Mutational analysis of a minibinder against a protein-glutamate methylesterase

The starting design is a 63-residue minibinder that lays two helices against a protein-glutamate methylesterase from Bacteroidota. Its first helix rests on the target's C-terminal helix, while its second runs across the neighbouring strands and loops.

Target sequence: MTGCRVVAIGGSAGSIPVVTALLQALPTSFPFAVFVVLHRLKNVTSSMDTILTSKGRGLVIGEPDDKEAIVAHRVYLAPQNYHLLIEADRTISLDYSEPVHYSRPSIDVTFESIAMAYAGSAVAILLSGANQDGADGLLAIVRQGGVAIVQDPATAEYPVMPQAAINRNKNAVVLTPEHIASFLHTLND

Starting design: HEHTENAFDELLEHLIRLEDQAQQQPDDDDDDDDDVEIYLRNLRIIMRFLKQQLEKRRKRRRR

In silico complex, binder last:
Amino acid sequence: MTGCRVVAIGGSAGSIPVVTALLQALPTSFPFAVFVVLHRLKNVTSSMDTILTSKGRGLVIGEPDDKEAIVAHRVYLAPQNYHLLIEADRTISLDYSEPVHYSRPSIDVTFESIAMAYAGSAVAILLSGANQDGADGLLAIVRQGGVAIVQDPATAEYPVMPQAAINRNKNAVVLTPEHIASFLHTLND
Amino acid sequence: HEHTENAFDELLEHLIRLEDQAQQQPDDDDDDDDDVEIYLRNLRIIMRFLKQQLEKRRKRRRR
């Protein structure tokens, strides 16, 4: 990887505190866009407000519009009830197609689209969660030359998601939240 | 700050241990040599970013 252009973060149950810490760990200036894909369980709306208000040091955090161009130094939150797709021309598509055993948004769907559009310029991170979503998407990232990181299941409130990714993908790097934060802090301009 | 350098050093030491462990499991890798090589590549990418940041910070203090 000669340069990181996208950091993608996926999670579900138990992931919000870690996502918040990782966003706070971003360097003051960074040359990549961040995508956050969270399964929004019943009564999750207040947790999204917490993420949206975690604005440390000039971060622009928000849900994208359909067909929006991707720019560096932005944090994009996948909206509820849509799949967030990254297109080959590096624009965002919001897709209302039916879920197939997964929620909308799906971590796999977004990670697979990033793997196709950004290949070896992507870092994907999978956190605490209660199902296997994200495991196939992480494998797609690695197969296209990106970096796959999984939260150490011993540190996850809900280890099912990171453990499924580890079982599916021998080449993902397993790190604690603190280690992931340290790595993200190195990714400055 | 010294805290930031300590955090980078700690992660780097951890990754070195992971690299050593992966290199010491040569046995019966089923055709998964590519997986081990990809894993090592990913570790080394992360280590490279850490080493670059540690080098930058140490140069600033040599004046």

On the binder's first helix, F8, E10, L11 and H14 cover the target surface from H179 to T186. On the second, I46 and F49 meet a hydrophobic patch formed by target V147, I149, V173, F183 and L187, flanked by hydrogen bonds to the target's loops. All structures and mutational effects described here come from a model's predictions, with nothing measured. Each candidate carries mutations in the template, the best binder design up to that point.

The first candidate is I38V+R48N+F49D+L50I. In the template, I38 touches target N171, R48 hydrogen-bonds to the backbone of target M1, F49 lies on target F183 and L187, and L50 meets target T186. The result is a large predicted loss, and the model cannot place the binder reliably. Putting a charged aspartate against hydrophobic residues is a plausible cause, although it is not tested alone.

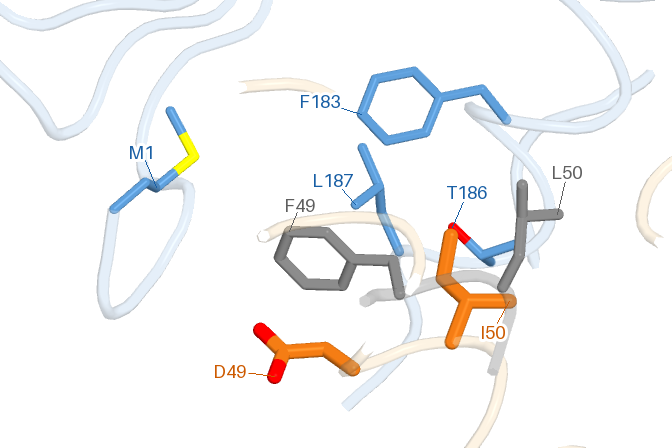
F49D and L50I, laid onto the template's pose near target M1, F183, T186 and L187, with old side chains gray, new ones orange and target residues blue. The close-ups each come from a single predicted structure, whose polar contacts are dashed; a bond that most other predictions lack is treated as absent in the text.

In D35E+L43V, the original aspartate touches target K170 and hydrogen-bonds to N171, and the leucine rests on target V173. The ranking is essentially unchanged, and the template stays. E35 keeps the K170 contact without the hydrogen bond, while V43 still reaches V173, suggesting some latitude at both positions.

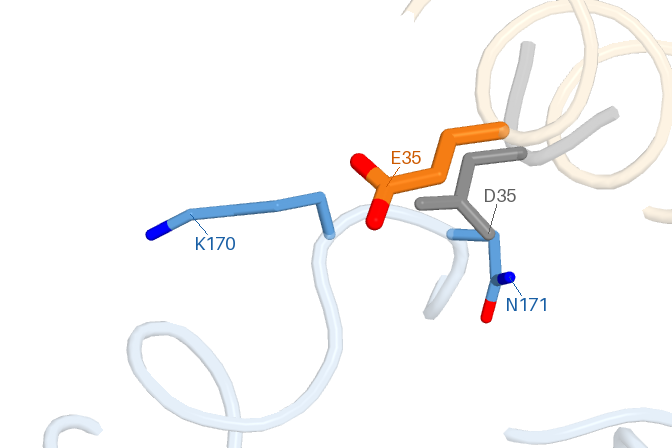
D35E beside target K170 and N171.

L11I+R48A alters the leucine seated against target H179, S182 and F183, along with the arginine bonded to target M1. This candidate ranks far lower and has no dependable pose. Isoleucine branches closer to the backbone and may fit the site poorly, while alanine cannot make the arginine's bond; either could be responsible.

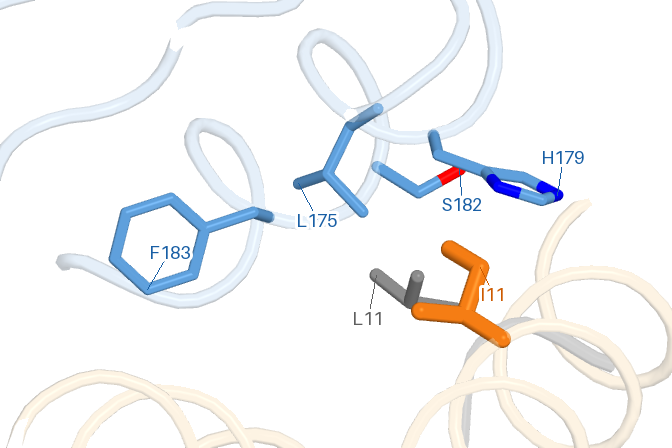
L11I among target L175, H179, S182 and F183.

T4M+E10S+N42V+L43V spans both helices. T4 grazes target H185, E10 hydrogen-bonds to target H179, N42 bonds to the backbone of target N171, and L43 contacts target V173. Binding is predicted to be much weaker. M4 settles on H185 and V42 on target V147, but S10 scarcely reaches H179, V43 has no stable partner, and binder Q53 loses its bond to target N188. Since L43V was tolerated earlier, the cost probably lies in the other mutations or their combination.

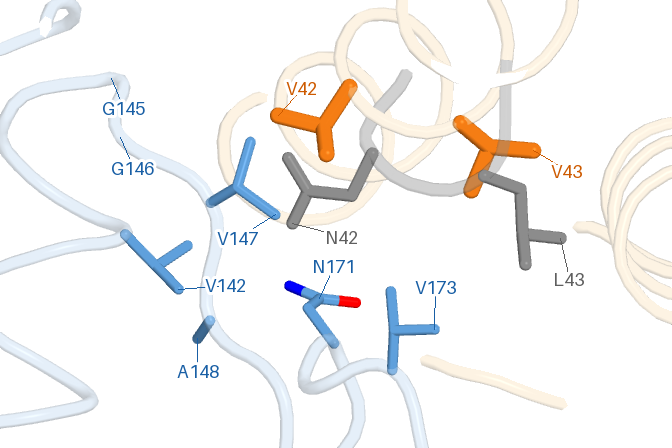
N42V and L43V with target V147, N171, V173 and their neighbours.

L11D+R41W replaces the leucine on target H179, S182 and F183, and an arginine that lies against target G145 and bonds to the G146 backbone. The predicted effect is strongly negative, with no clear binding arrangement. Aspartate is probably costly to bury beside F183, and tryptophan may be too bulky to follow the glycine loop.

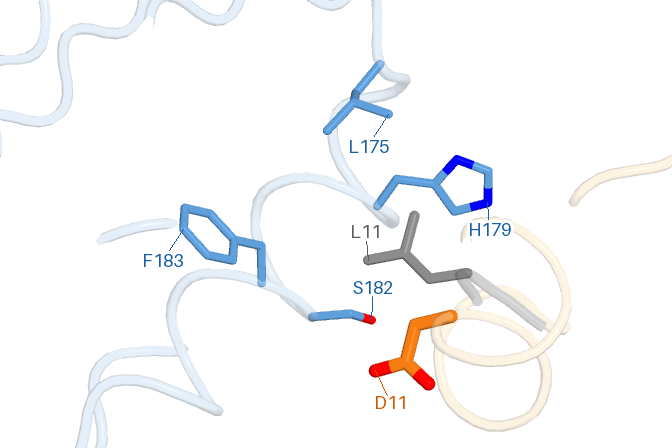
L11D, laid onto the template's pose, with target L175, H179, S182 and F183.

I38L+Y39F+L43M+I46V changes the middle of the second helix. I38, Y39 and L43 together cover target N171 to V173, and I46 sits among target V147, I149, V173 and F183. By the model, this candidate is far less likely to bind, and its position is uncertain. Each substitution is conservative, so the result suggests that this surface depends on shape as well as hydrophobicity.

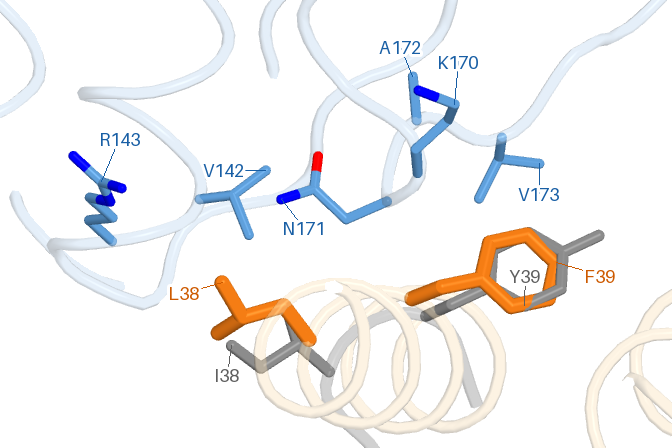
Y39F and I38L near target V142, R143 and K170 to V173.

In A7H+H14S+R48N+Q53E, A7 starts out brushing target S182, H14 rests on target H179, R48 bonds to target M1, and Q53 contacts target T186 and N188. A large predicted loss follows. H7 gains a hydrogen bond to target E178 and E53 keeps the glutamine's contacts, but S14 hardly meets H179 and N48 disengages. Binder L11 also loses target S182, and binder L50 loses target T186. The new contacts apparently fail to offset this loosening.

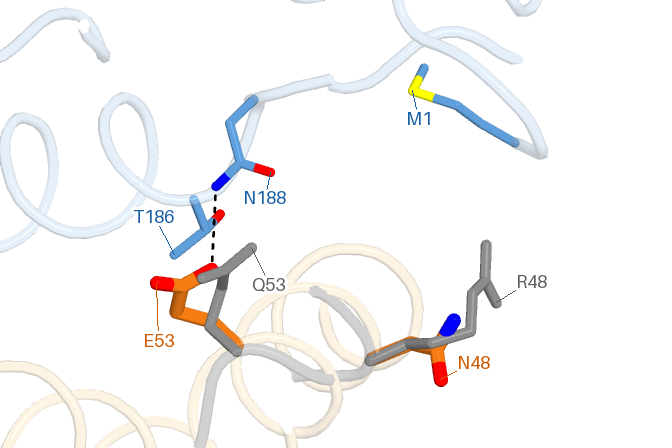
Q53E and R48N with target M1, T186 and N188.

R41V+I45M+I46F+L50Q involves R41 at the target's glycine loop, I45 on target M1 and V147, I46 in the hydrophobic patch, and L50 on target T186. The candidate ranks far below the template, and no reliable complex emerges. Phenylalanine may overfill the space occupied by I46, though the accompanying mutations could also contribute.

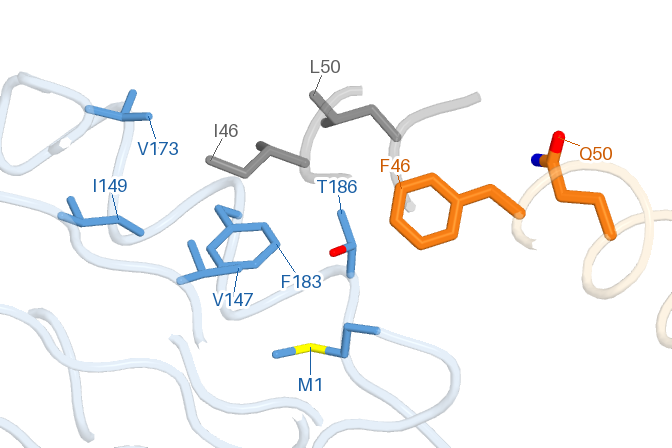
I46F and L50Q, laid onto the template's pose, near target V147, I149, V173, F183 and T186.

A7M+E10L+L11F+I46A changes A7, E10 and L11, which face the target helix around H179 and S182, together with I46 on the adjoining patch. It is predicted to bind much more weakly, without a settled pose. Alanine would leave a gap over the patch, and the larger side chains on the first helix may crowd the target.

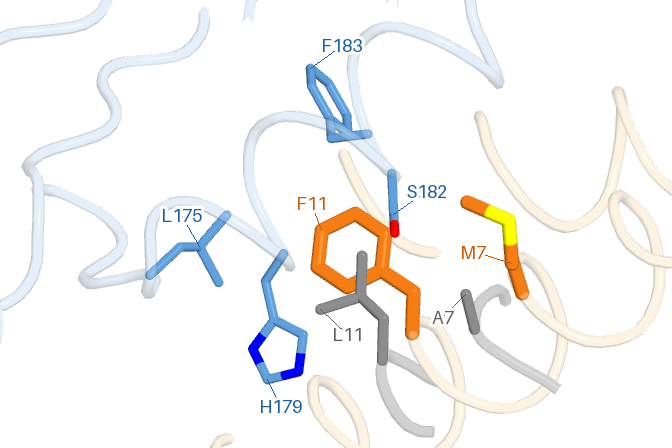
L11F and A7M against target L175, H179, S182 and F183.

N42V+Q53A replaces two amides, N42 bonded to the backbone of target N171 and Q53 bonded to target N188 while touching T186. The predicted effect is neutral, so the template is retained. V42 lies against target V147 and V173, and A53 still meets T186. Neither hydrogen bond appears indispensable, perhaps because nonpolar contact compensates, and N42V alone is unlikely to explain the earlier loss that included it.

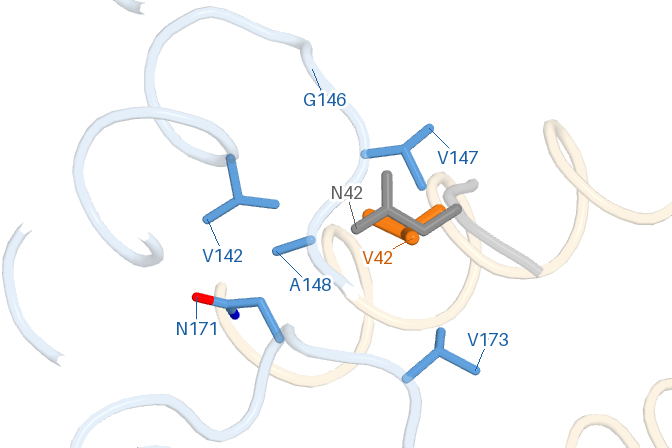
N42V among target V142, G146, V147, A148, N171 and V173.

R41L+I46L puts leucine in place of the arginine at target G145 and G146 and the isoleucine on target V147, I149, V173 and F183. The model finds binding much less likely and offers no trustworthy placement. Leucine matches isoleucine in size, so the likely causes are altered branching at position 46, removal of the arginine's backbone bond, or both.

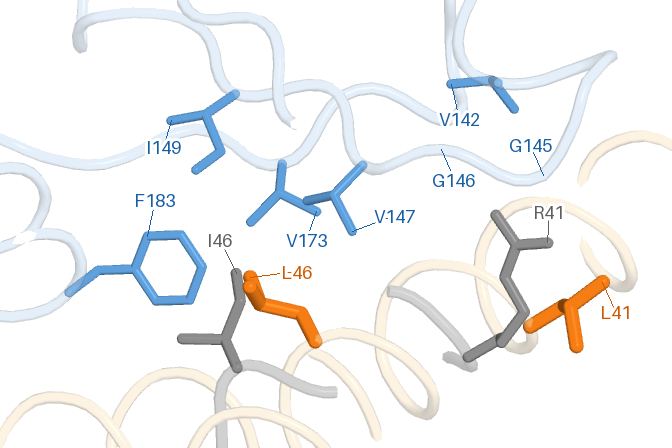
I46L and R41L with target G145, G146, V147, I149, V173 and F183.

In H14F+I45T, the histidine initially touches target H179, and the isoleucine touches target M1 and V147. This pair yields a predicted gain and becomes the template. F14 reaches target L175 as well as H179, T45 stays on V147, and binder R41 gains a hydrogen bond to the backbone of target V142. Extending the hydrophobic contact to L175 is a reasonable explanation, but the two mutations are not separated.

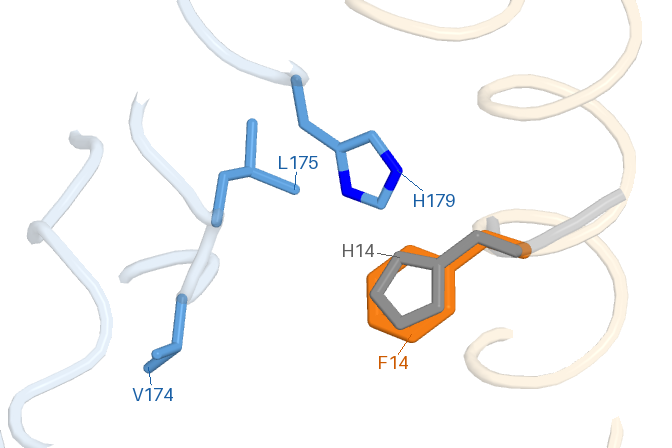
H14F beside target V174, L175 and H179.

L11I+F14W+I46V+Q53F is made on this new template. L11 and F14 together cover target L175, H179 and F183, I46 occupies the hydrophobic patch, and Q53 bonds to target T186 and N188. The predicted loss is large, and the pose becomes indeterminate. Both L11 and I46 bear on F183, so reshaping them together may disturb the place where the two binder helices meet the target.

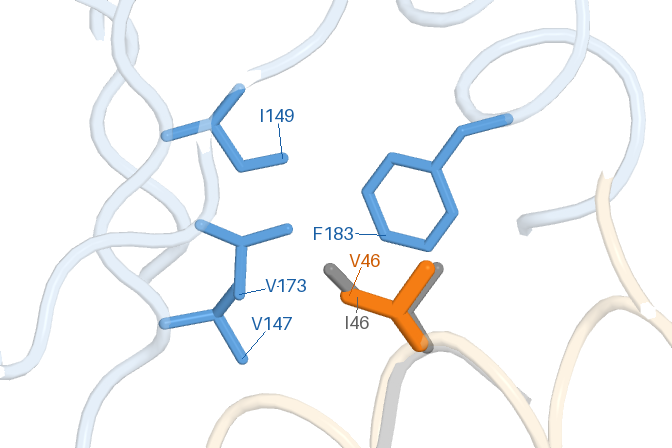
I46V among target V147, I149, V173 and F183.

P26I+I38D pairs a loop proline that has no lasting target contact with an isoleucine now lying on target V142 and N171. The candidate ranks about level with the template and is not carried forward. I26 remains uninvolved and D38 keeps the same neighbours, although binder D35 loses its bond to N171. Tolerance of a charge suggests that position 38 is partly exposed to solvent.

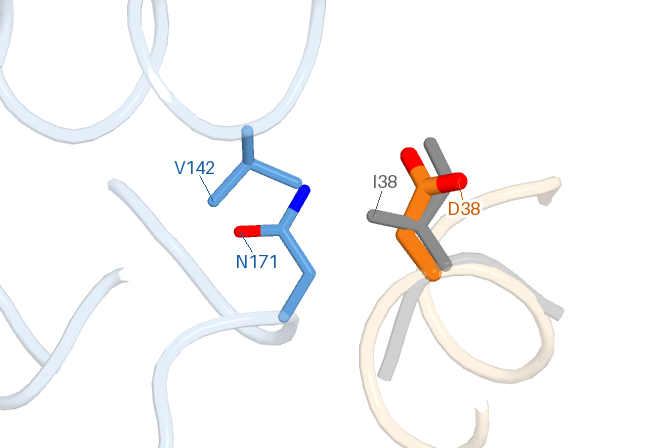
I38D next to target V142 and N171.

In H1D+D34R+L50T+Q53A, H1 has no stable target partner, D34 skims target N171, L50 rests on target T186, and Q53 bonds to target T186 and N188. The candidate is predicted to bind more tightly and takes over as the template. D1 and R34 make no persistent contact, and T50 only brushes T186. A53 touches both T186 and target D189, which binder K56 now also reaches. Smaller side chains may let the target's C-terminus approach the helix, though the charge changes could matter too, and Q53A gave no predicted gain in its earlier pairing.

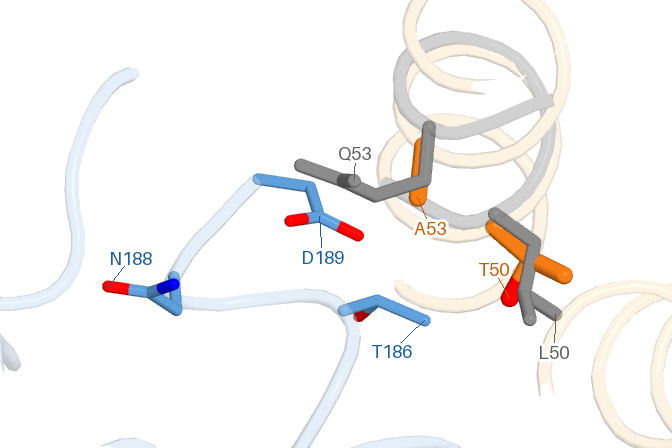
Q53A and L50T with target T186, N188 and D189.

L11Y+D35T+I38L+R48F changes L11 on target H179, S182 and F183, D35 and I38 around target N171, and R48 at the backbone of target M1. It ranks much lower. Y11 retains the leucine's partners, but T35 no longer bonds to N171, L38 leaves target V142, F48 finds no steady contact, and binder K56 loses target D189. The cost may come from weakened anchoring at both ends of the second helix, so it cannot be assigned to the tyrosine alone.

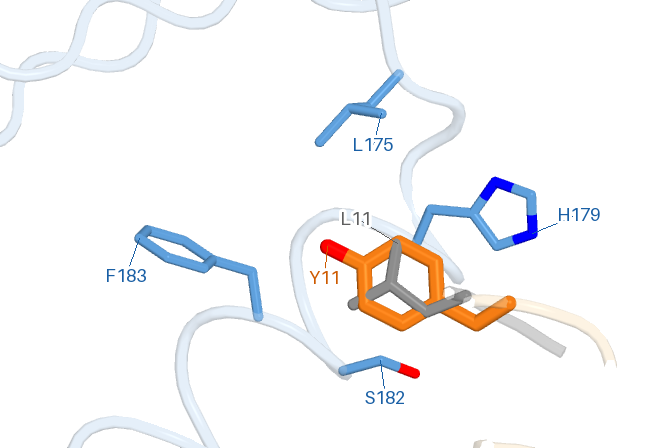
L11Y among target L175, H179, S182 and F183.

In E10N+I38F+N42Q+T50I, E10 and T50 begin in light contact with target H179 and T186, respectively. I38 lies on target V142 and N171, while N42 bonds to the backbones of target A148 and N171. The predicted effect is sharply negative. The binder shifts: I50 meets T186 and F38 keeps V142, but N10 disengages, Q42 makes only glancing contacts, and binder D35 loses its contact with target K170 and a bond to N171. The added bulk at positions 38 and 42 may push the helix out of its seat.

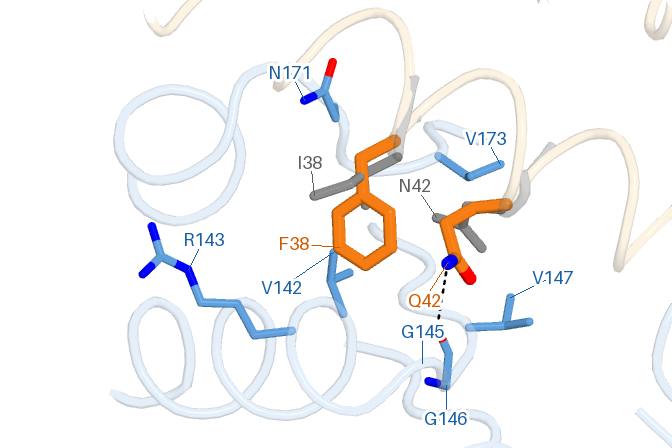
N42Q and I38F near target V142, G146, V147, N171 and V173.

The best design overall therefore carries H1D+H14F+D34R+I45T+L50T+Q53A. It ranks higher than the starting design, and its interface is modelled with confidence.

Final design: DEHTENAFDELLEFLIRLEDQAQQQPDDDDDDDRDVEIYLRNLRTIMRFTKQALEKRRKRRRR

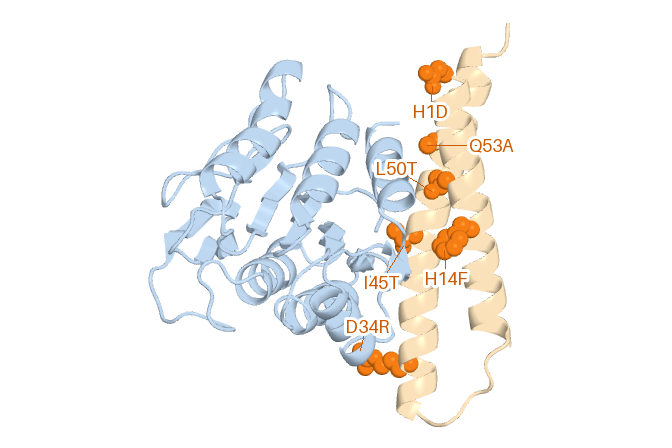
The final complex, with the target pale blue, the binder pale orange and side chains that differ from the start as orange spheres.

For this target, the predictions favor a closely fitted hydrophobic centre. Binder I46 covers target V147, I149, V173 and F183, with binder Y39 and F49 on either side. Binder F8 and L11 hold the target's C-terminal helix, and phenylalanine at position 14 extends that surface to target L175. Leucine at 11 and isoleucine at 46 are best retained, since every candidate changing either shows a large predicted loss, although always alongside other mutations.

Around this centre, the predictions favor polar side chains that reach the target's backbone: R41 to target V142, N42 to target A148 and N171, and R48 to target M1. Small residues at 50 and 53 accompany an arrangement in which binder K56, R57 and R60 engage target D189, the arginines through salt bridges. Glutamate at 35, aspartate at 38 and valine at 42 or 43 can be tolerated. The changes to avoid, by the model, are charge or altered shape in the hydrophobic centre, replacement of R41 or R48, and added bulk at 38 and 42 together.